The target was YscG, a chaperone of the type 3 secretion system of Yersinia enterocolitica. The site covered its N-terminal helices and an adjoining, partly aromatic surface formed by later helices.

Target sequence: MKYKLNVLLAEIALIGTGNHCHEEANCIAEWLHLKGEEEAVQLIQLSSLMNRGDYASALQQGNKSTYPDLEPWLALCEYRLGLGNALESRLNRLATSQDPRIQTFVNGMKEQLKT

Starting minibinder, 84 residues: SSFLDENSDAGRFVKKFFAIRIYRMYMDEGLTLDQIIDFIIDAIDKELEKDEDEDAKELRKLKKVVKKLFKVLKKKLKEVEAAQ

Predicted structure:
Amino acid sequence: MKYKLNVLLAEIALIGTGNHCHEEANCIAEWLHLKGEEEAVQLIQLSSLMNRGDYASALQQGNKSTYPDLEPWLALCEYRLGLGNALESRLNRLATSQDPRIQTFVNGMKEQLKT
Amino acid sequence: SSFLDENSDAGRFVKKFFAIRIYRMYMDEGLTLDQIIDFIIDAIDKELEKDEDEDAKELRKLKKVVKKLFKVLKKKLKEVEAAQ
Repeated sequence: MKYKLNVLLAEIALIGTGNHCHEEANCIAEWLHLKGEEEAVQLIQLSSLMNRGDYASALQQGNKSTYPDLEPWLALCEYRLGLGNALESRLNRLATSQDPRIQTFVNGMKEQLKT
Repeated sequence: SSFLDENSDAGRFVKKFFAIRIYRMYMDEGLTLDQIIDFIIDAIDKELEKDEDEDAKELRKLKKVVKKLFKVLKKKLKEVEAAQ
């Protein structure tokens, strides 16, 4: 097994936010904050808000401290909120990303929007 | 569409995308949930060996939280298997 502890903790916290375990995920986020893992903290908080349906708060929080790897989460918030112009602008910016995971997301979202 | 509509919640879709390491341990490497939790707990125990009072309290709290999350995950997996 080659994965660092804090990476696995962030992933289990994300799974927790999708399974109604928001308090538990927040506890993990508090540990990650103590260790300086602020991108992971942001991701967990965004996921928790989005899984509770609060896309507006998630987008507002995410825009304050945008991390490049979290852009797909913000695009999803814009999609759910019906902010088509903001979404299109973000997807066009992300289209040049070097991360294959982001490219897959952008291509899938653009195909969705063509319909 | 297939990208967003294949999951009942697009948020779950993005979470699966970023939780790839645990997904890979389970689906590709064939580890059971018990083996994955054992790995994480062992890593926390190694951090506890560093013996800092403030970190030790938080690390013990973290162990309880991780165990609770995996208990939830195991229950959901058992429910899916029972539906087969």

All structures were predicted, and each effect on binding was computed from the modelled interface rather than measured. Swaps always refer to the binder, and each trial was built on and compared with the current lead, initially the starting design.

In trial 1, Ile22→Arg + Leu62→Val left predicted binding about level. In binder helix 2, Arg22 kept target Ile15 but lost Glu11 and Ile12, while Val62 in helix 4 added target Cys27 to Leu9, Ile28 and Trp31. The binder also moved on the target, and the starting design remained the current lead.

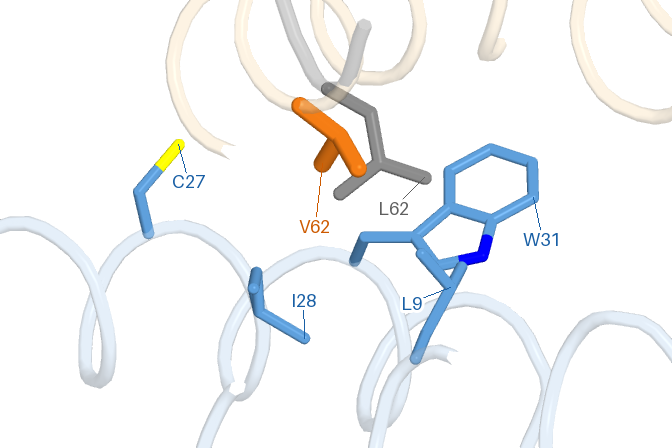
Leu62→Val is shown with target Leu9, Cys27, Ile28 and Trp31, with the old side chain gray, the new one orange and target residues blue. Dashes in these pictures mark polar contacts in a single prediction; some don't hold up in repeat predictions, and the text doesn't count them.

Trial 2, Phe18→His + Ile20→Pro + Ile40→Val, gave a slight predicted gain. In helix 1, Phe18 had rested against target Asp69 and Trp73, whereas His18 met Leu14, Leu43 and Trp73 and hydrogen-bonded to the tryptophan, which a phenyl ring cannot do conventionally. Pro20 sat more closely against target Glu11, and Val40 in helix 3 reached target Ile12 as well as Leu8. No swap could be credited alone, and all three were carried forward.

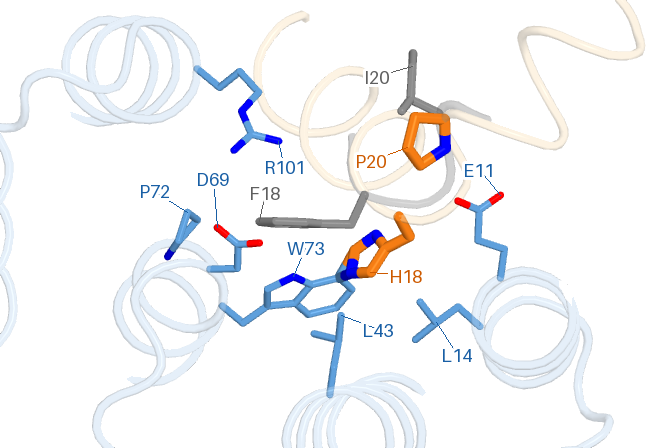
Phe18→His + Ile20→Pro are shown with target Glu11, Leu14, Leu43, Asp69 and Trp73.

Arg21→Val + Glu29→Tyr made little predicted difference in trial 3 and was not kept. These helix 2 swaps removed salt bridges to target Glu11 and Lys2, while Val21 met target Leu8 and Tyr29 met Met1. The backbone hydrogen bond from position 21 to Glu11 survived, and the new nonpolar contacts may have offset the lost charge pairs.

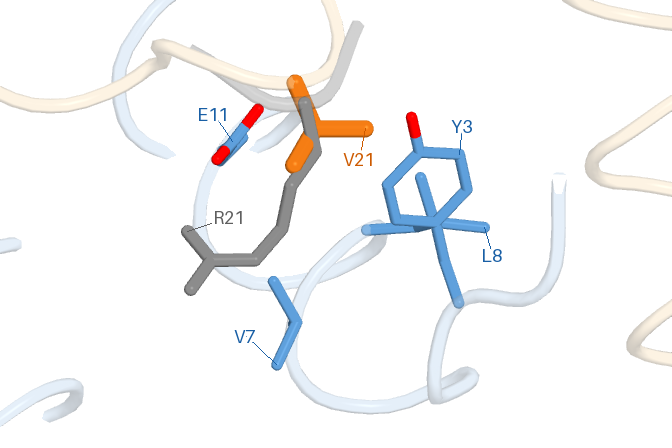
Arg21→Val is shown with target Tyr3, Val7, Leu8 and Glu11.

For Phe3→Tyr + Phe17→Gln + Phe39→Asn + Leu62→Trp in trial 4, the predicted effect was negative. Tyr3 kept the same partners, and Gln17 exchanged packing against target Asp69 and Arg101 for a hydrogen bond to the arginine. Asn39 lost target Leu8, and Trp62 lost target Leu9 and Ile28. Poorer coverage of these hydrophobic residues was a plausible cause.

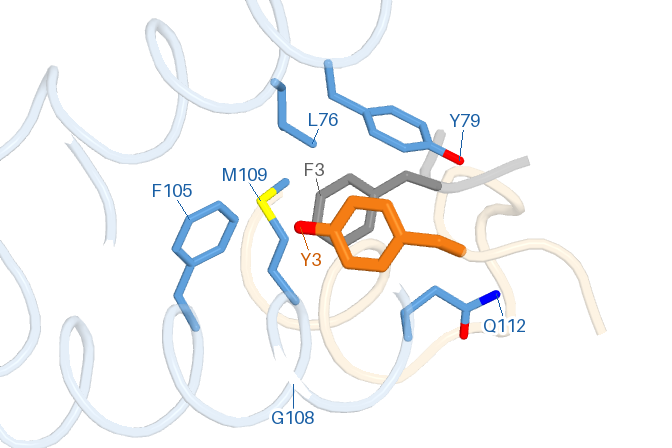
Phe3→Tyr is shown with target Leu76, Tyr79, Met109 and Gln112.

Trial 5 tested Pro20→Tyr + Leu59→Val + Lys61→Leu and produced a predicted loss. Tyr20 replaced proline's packing against target Glu11 with a backbone hydrogen bond, while Val59 and Leu61 stayed on target Trp31 and Cys27. The cost may have arisen in helix 1, where binder Phe13 lost target Arg101 and Phe105, and binder Val14 lost Trp73.

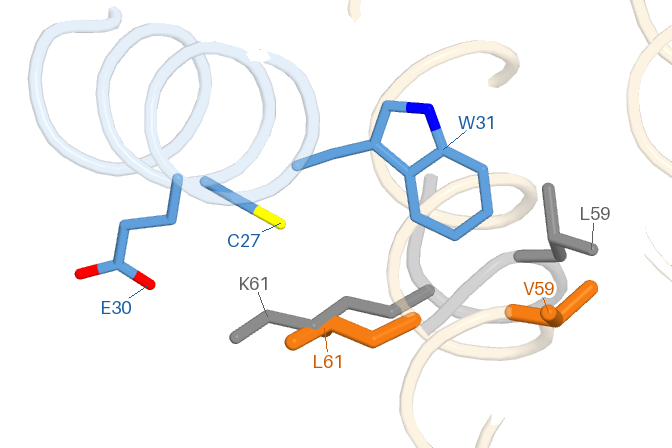
Leu59→Val + Lys61→Leu are shown with target Cys27, Glu30 and Trp31.

In trial 6, Phe17→Gln + His18→Met + Ile22→Asn + Val40→Tyr had a negative predicted effect. Gln17 only grazed the target, and Met18 lacked the hydrogen bond to target Trp73. Asn22 and Tyr40 both hydrogen-bonded to target Glu11 but gave up Ile15 and Ile12, respectively, and the binder was repositioned. Polar bonds apparently substituted poorly for covering these isoleucines.

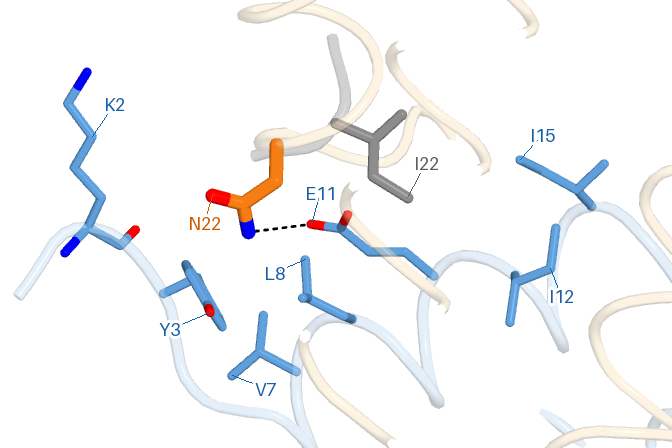
Ile22→Asn is shown with target Leu8, Glu11, Ile12 and Ile15.

His18→Asn + Ala19→Trp brought a predicted loss in trial 7. The smaller Asn18 still hydrogen-bonded to target Trp73 but no longer reached Leu14 or Leu43, and Trp19, in the following loop, found no partners beyond alanine's. Binder Arg21 also lost its salt bridge. A hydrogen bond at position 18 may not have been enough without the surrounding packing.

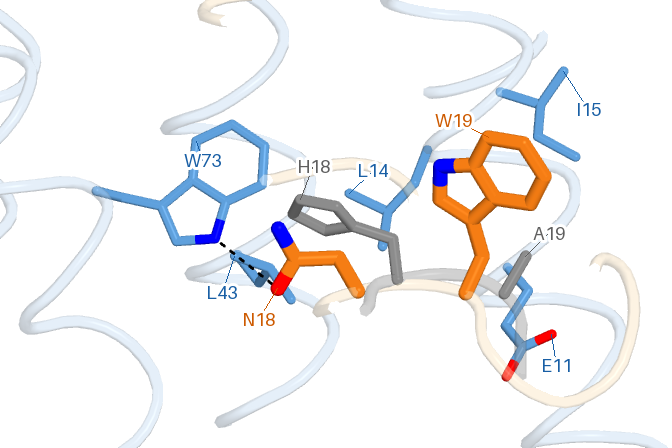
His18→Asn + Ala19→Trp are shown with target Glu11, Leu14, Ile15, Leu43 and Trp73.

With Ile44→Leu + Glu58→Val in trial 8, the predicted effect was neutral. Leu44 preserved the aliphatic contact with target Leu5, and Val58 added target Leu34 to Trp31. Losses elsewhere, including the hydrogen bond of binder His18, may have cancelled any benefit, and neither swap was kept.

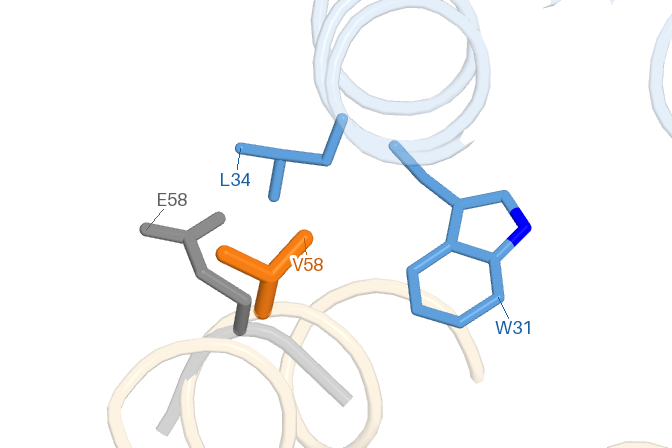
Glu58→Val is shown with target Trp31 and Leu34.

Trial 9, Ser1→Asp + Ala43→Leu, yielded neither a predicted gain nor a loss, and the current lead stood. The binder's first residue only brushed target Gln112 in either form. Binder position 43 touched target Leu5 with either side chain, so the extra bulk reached nothing new.

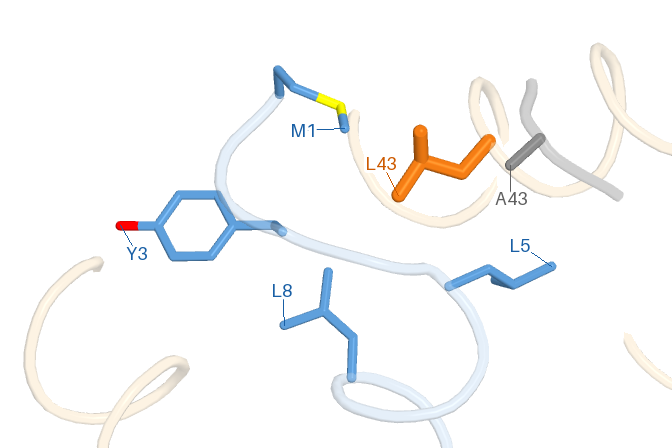
Ala43→Leu is shown with target Met1, Tyr3, Leu5 and Leu8.

In trial 10, Phe17→Glu + Met25→Gln caused a large predicted loss. Glu17 held neither target Asp69 nor Arg101, Gln25 retained little of methionine's contact with target Tyr3, and the binder settled differently. A negative charge near Asp69 or weaker packing against the tyrosine ring could have been responsible.

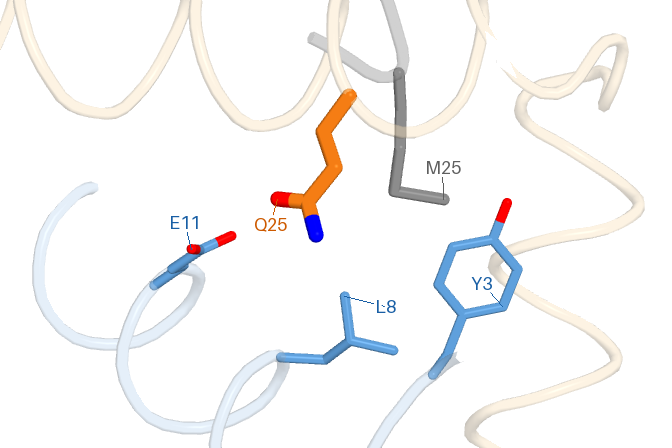
Met25→Gln is shown with target Tyr3, Leu8 and Glu11.

The predicted effect of Arg24→Tyr + Ile44→Val in trial 11 was strongly negative. Position 24 still skimmed target Tyr3, and Val44 still met target Leu5, so the local contacts did not explain the drop. Farther away, binder Phe13 lost target Phe105, and binder His18 lost its hydrogen bond to Trp73.

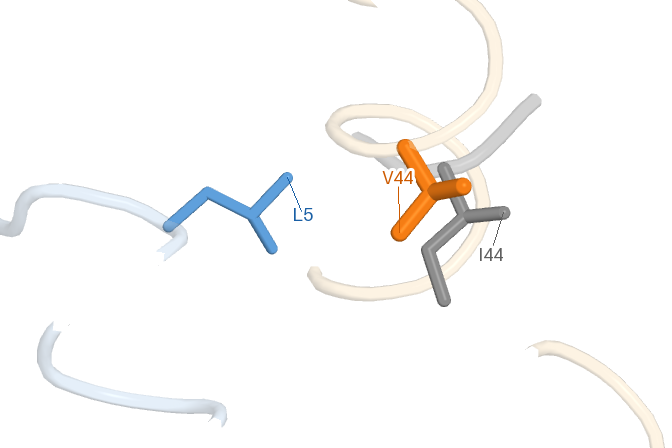
Ile44→Val is shown with target Leu5.

Val65→Ala + Leu69→Ile gave a predicted gain in trial 12. On helix 4, Ala65 gave up target Ile28, while Ile69 added target Ile15 and Gly16 to Ile12, Cys21 and Glu24. Neighbouring binder Val66 also reached Ile12. A smaller side chain one turn from a differently branched one may have let the helix seat more closely, and both swaps entered the current lead.

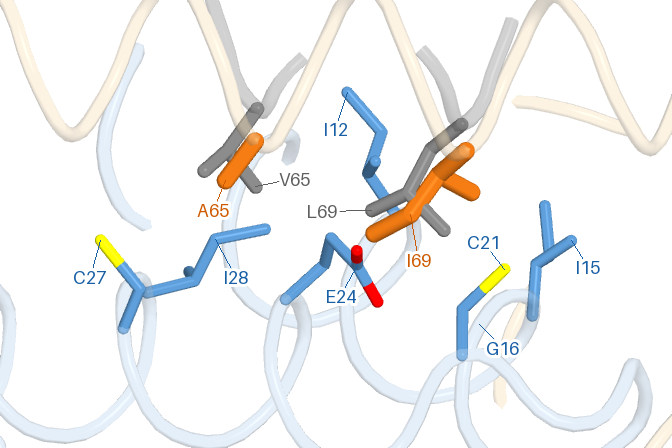
Val65→Ala + Leu69→Ile are shown with target Ile12, Ile15, Gly16, Cys21, Glu24, Cys27 and Ile28.

In trial 13, Phe17→Asn + Arg21→Gly hardly altered predicted binding and was set aside. Asn17 lost target Arg101, and Gly21 kept only its backbone hydrogen bond to target Glu11, while binder Phe13 gained target Ile15 and Asn19. As in trial 3, the arginine's salt bridge appeared dispensable.

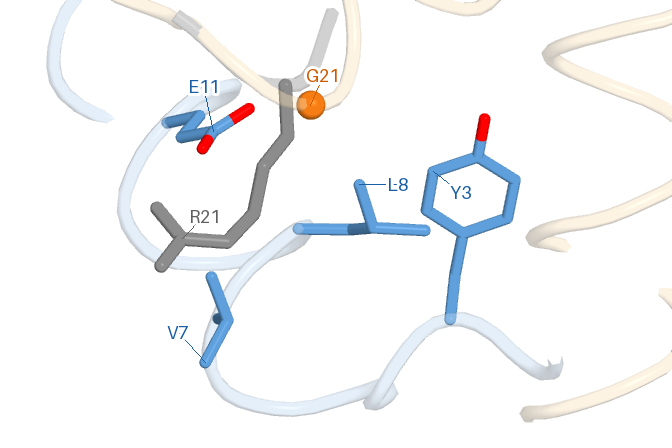
Arg21→Gly is shown with target Tyr3, Val7, Leu8 and Glu11.

Trial 14 combined His18→Leu + Asp55→Gln + Lys61→Phe, with no clear predicted change. Leu18 covered target Leu14 and Trp73 as histidine had, suggesting that a nonpolar side chain could also serve there. Gln55 lost the salt bridge to target Lys35, and Phe61 scarcely reached target Cys27. The current lead was retained.

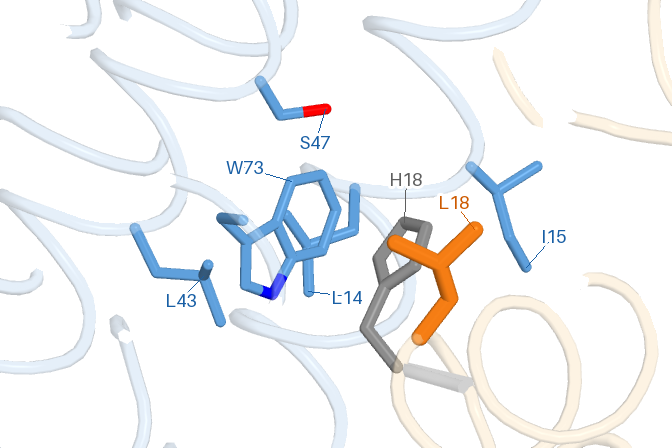
His18→Leu is shown with target Leu14, Ile15, Leu43, Ser47 and Trp73.

His18→Phe + Pro20→Lys + Leu62→Phe led to a predicted loss in trial 15. Both phenylalanines kept their positions' partners, but Lys20 placed a positive charge near target Arg101, and binder Asp55 lost target Trp31 and Lys35. Charge repulsion, or bulk at position 62 disturbing helix 4, may have contributed.

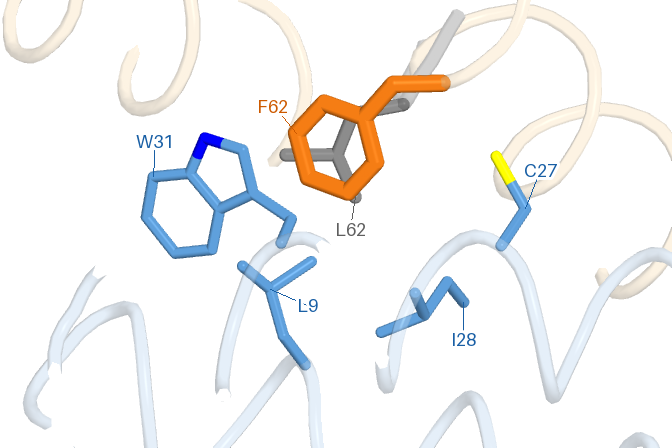
Leu62→Phe is shown with target Leu9, Cys27, Ile28 and Trp31.

In trial 16, Ala10→Val + Asp51→Glu had a neutral predicted effect and was not adopted. Position 10 made no lasting contact in either form, and Glu51, in a loop, only brushed target Lys35. Both lay at the margin of the interface, which was consistent with the outcome.

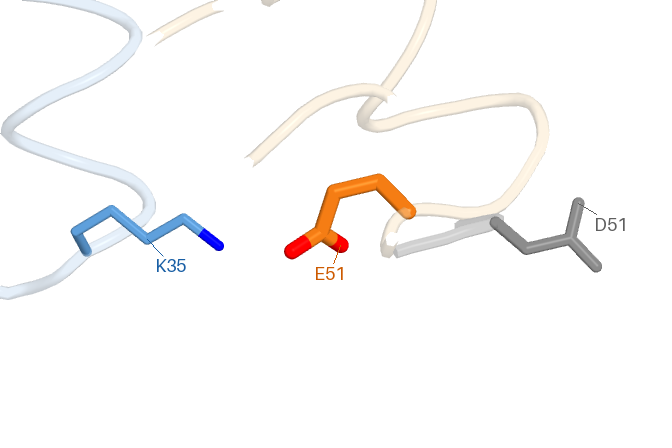
Asp51→Glu is shown with target Lys35, with the old binder overlaid on the new pose.

For Pro20→Arg + Ile22→Phe + Lys76→Tyr in trial 17, the predicted effect was negative. Phe22 retained isoleucine's contacts, but Tyr76 lost the hydrogen bond to target Asn19. Arg20 lay against the like-charged target Arg101, echoing trial 15 and suggesting that position 20 was a poor place for a cation.

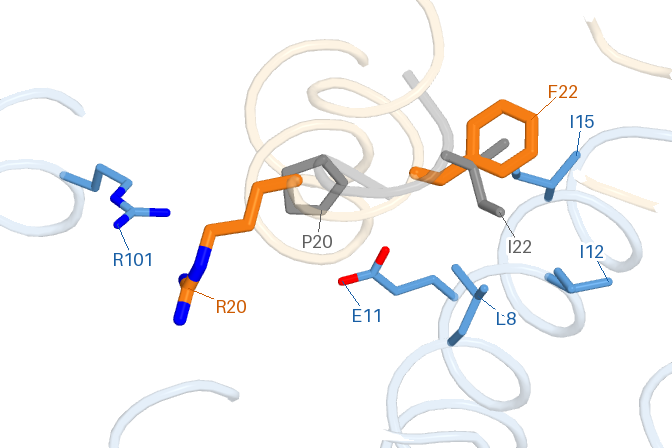
Pro20→Arg + Ile22→Phe are shown with target Glu11, Ile15 and Arg101.

In trial 18, Ala10→Val + Arg24→Glu + Glu58→Val + Leu62→Ala had a positive predicted effect, and all four swaps were kept. Val10 now touched target Gly108, and binder Glu24 maintained the hydrogen bond to target Tyr3. Val58 spread from target Trp31 to Glu30 and Leu34. Ala62 kept only target Ile28, which binder Ala65 and Val66 now also reached, suggesting a closer fit of helix 4. Val10 and Val58 had each appeared in a neutral trial, so the gain may have depended on the other swaps or on the combination.

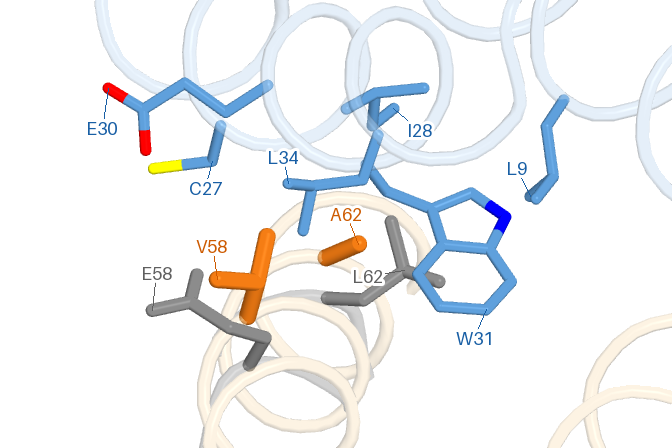
Glu58→Val + Leu62→Ala are shown with target Leu9, Ile28, Glu30, Trp31 and Leu34.

The best design combined the swaps of trials 2, 12 and 18, with a large predicted gain over the start and a confidently modelled interface.

Its sequence: SSFLDENSDVGRFVKKFHAPRIYEMYMDEGLTLDQIIDFVIDAIDKELEKDEDEDAKVLRKAKKAVKKIFKVLKKKLKEVEAAQ

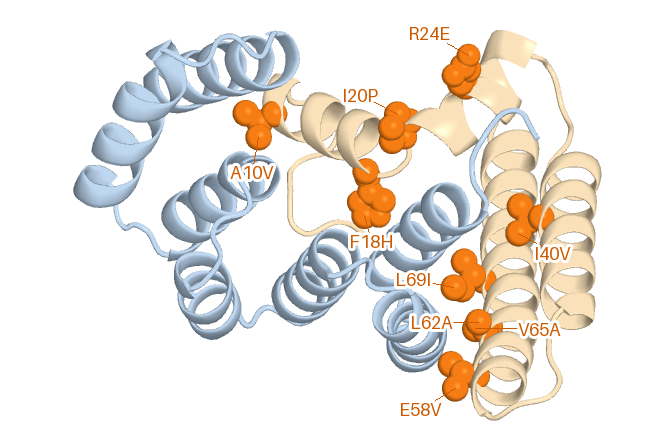
The whole final complex is shown with the target pale blue, the binder pale orange and side chains that differ from the start as orange spheres.

Overall, the predictions favored a compact aliphatic face against the target's N-terminal helices, although grouped swaps left each positional preference an inference. On binder helix 4, Val58 and Leu59 covered target Trp31, small alanines at 62 and 65 faced Ile28, and binder Val66, Ile69, Phe70 and Leu73 covered target Ile12 and Ile15. Nonpolar side chains at binder positions 22, 25, 39, 40, 43 and 44 extended this coverage toward target Tyr3, Leu5 and Leu8. On helix 1, Phe13 lay against target Pro72, Arg101 and Phe105, and position 18 suited histidine or leucine spanning target Leu14 and Trp73. Polar contacts included backbone hydrogen bonds from binder positions 21 and 22 to target Glu11, and binder Lys68 and Lys76 paired with target Glu24 and Asn19.

The predictions disfavored combinations containing an aromatic ring at binder position 62, a positive charge at 20, a polar amide at 22, 25 or 39, or glutamate at 17. They also strongly disfavored Arg24→Tyr + Ile44→Val, for reasons the contacts left unclear.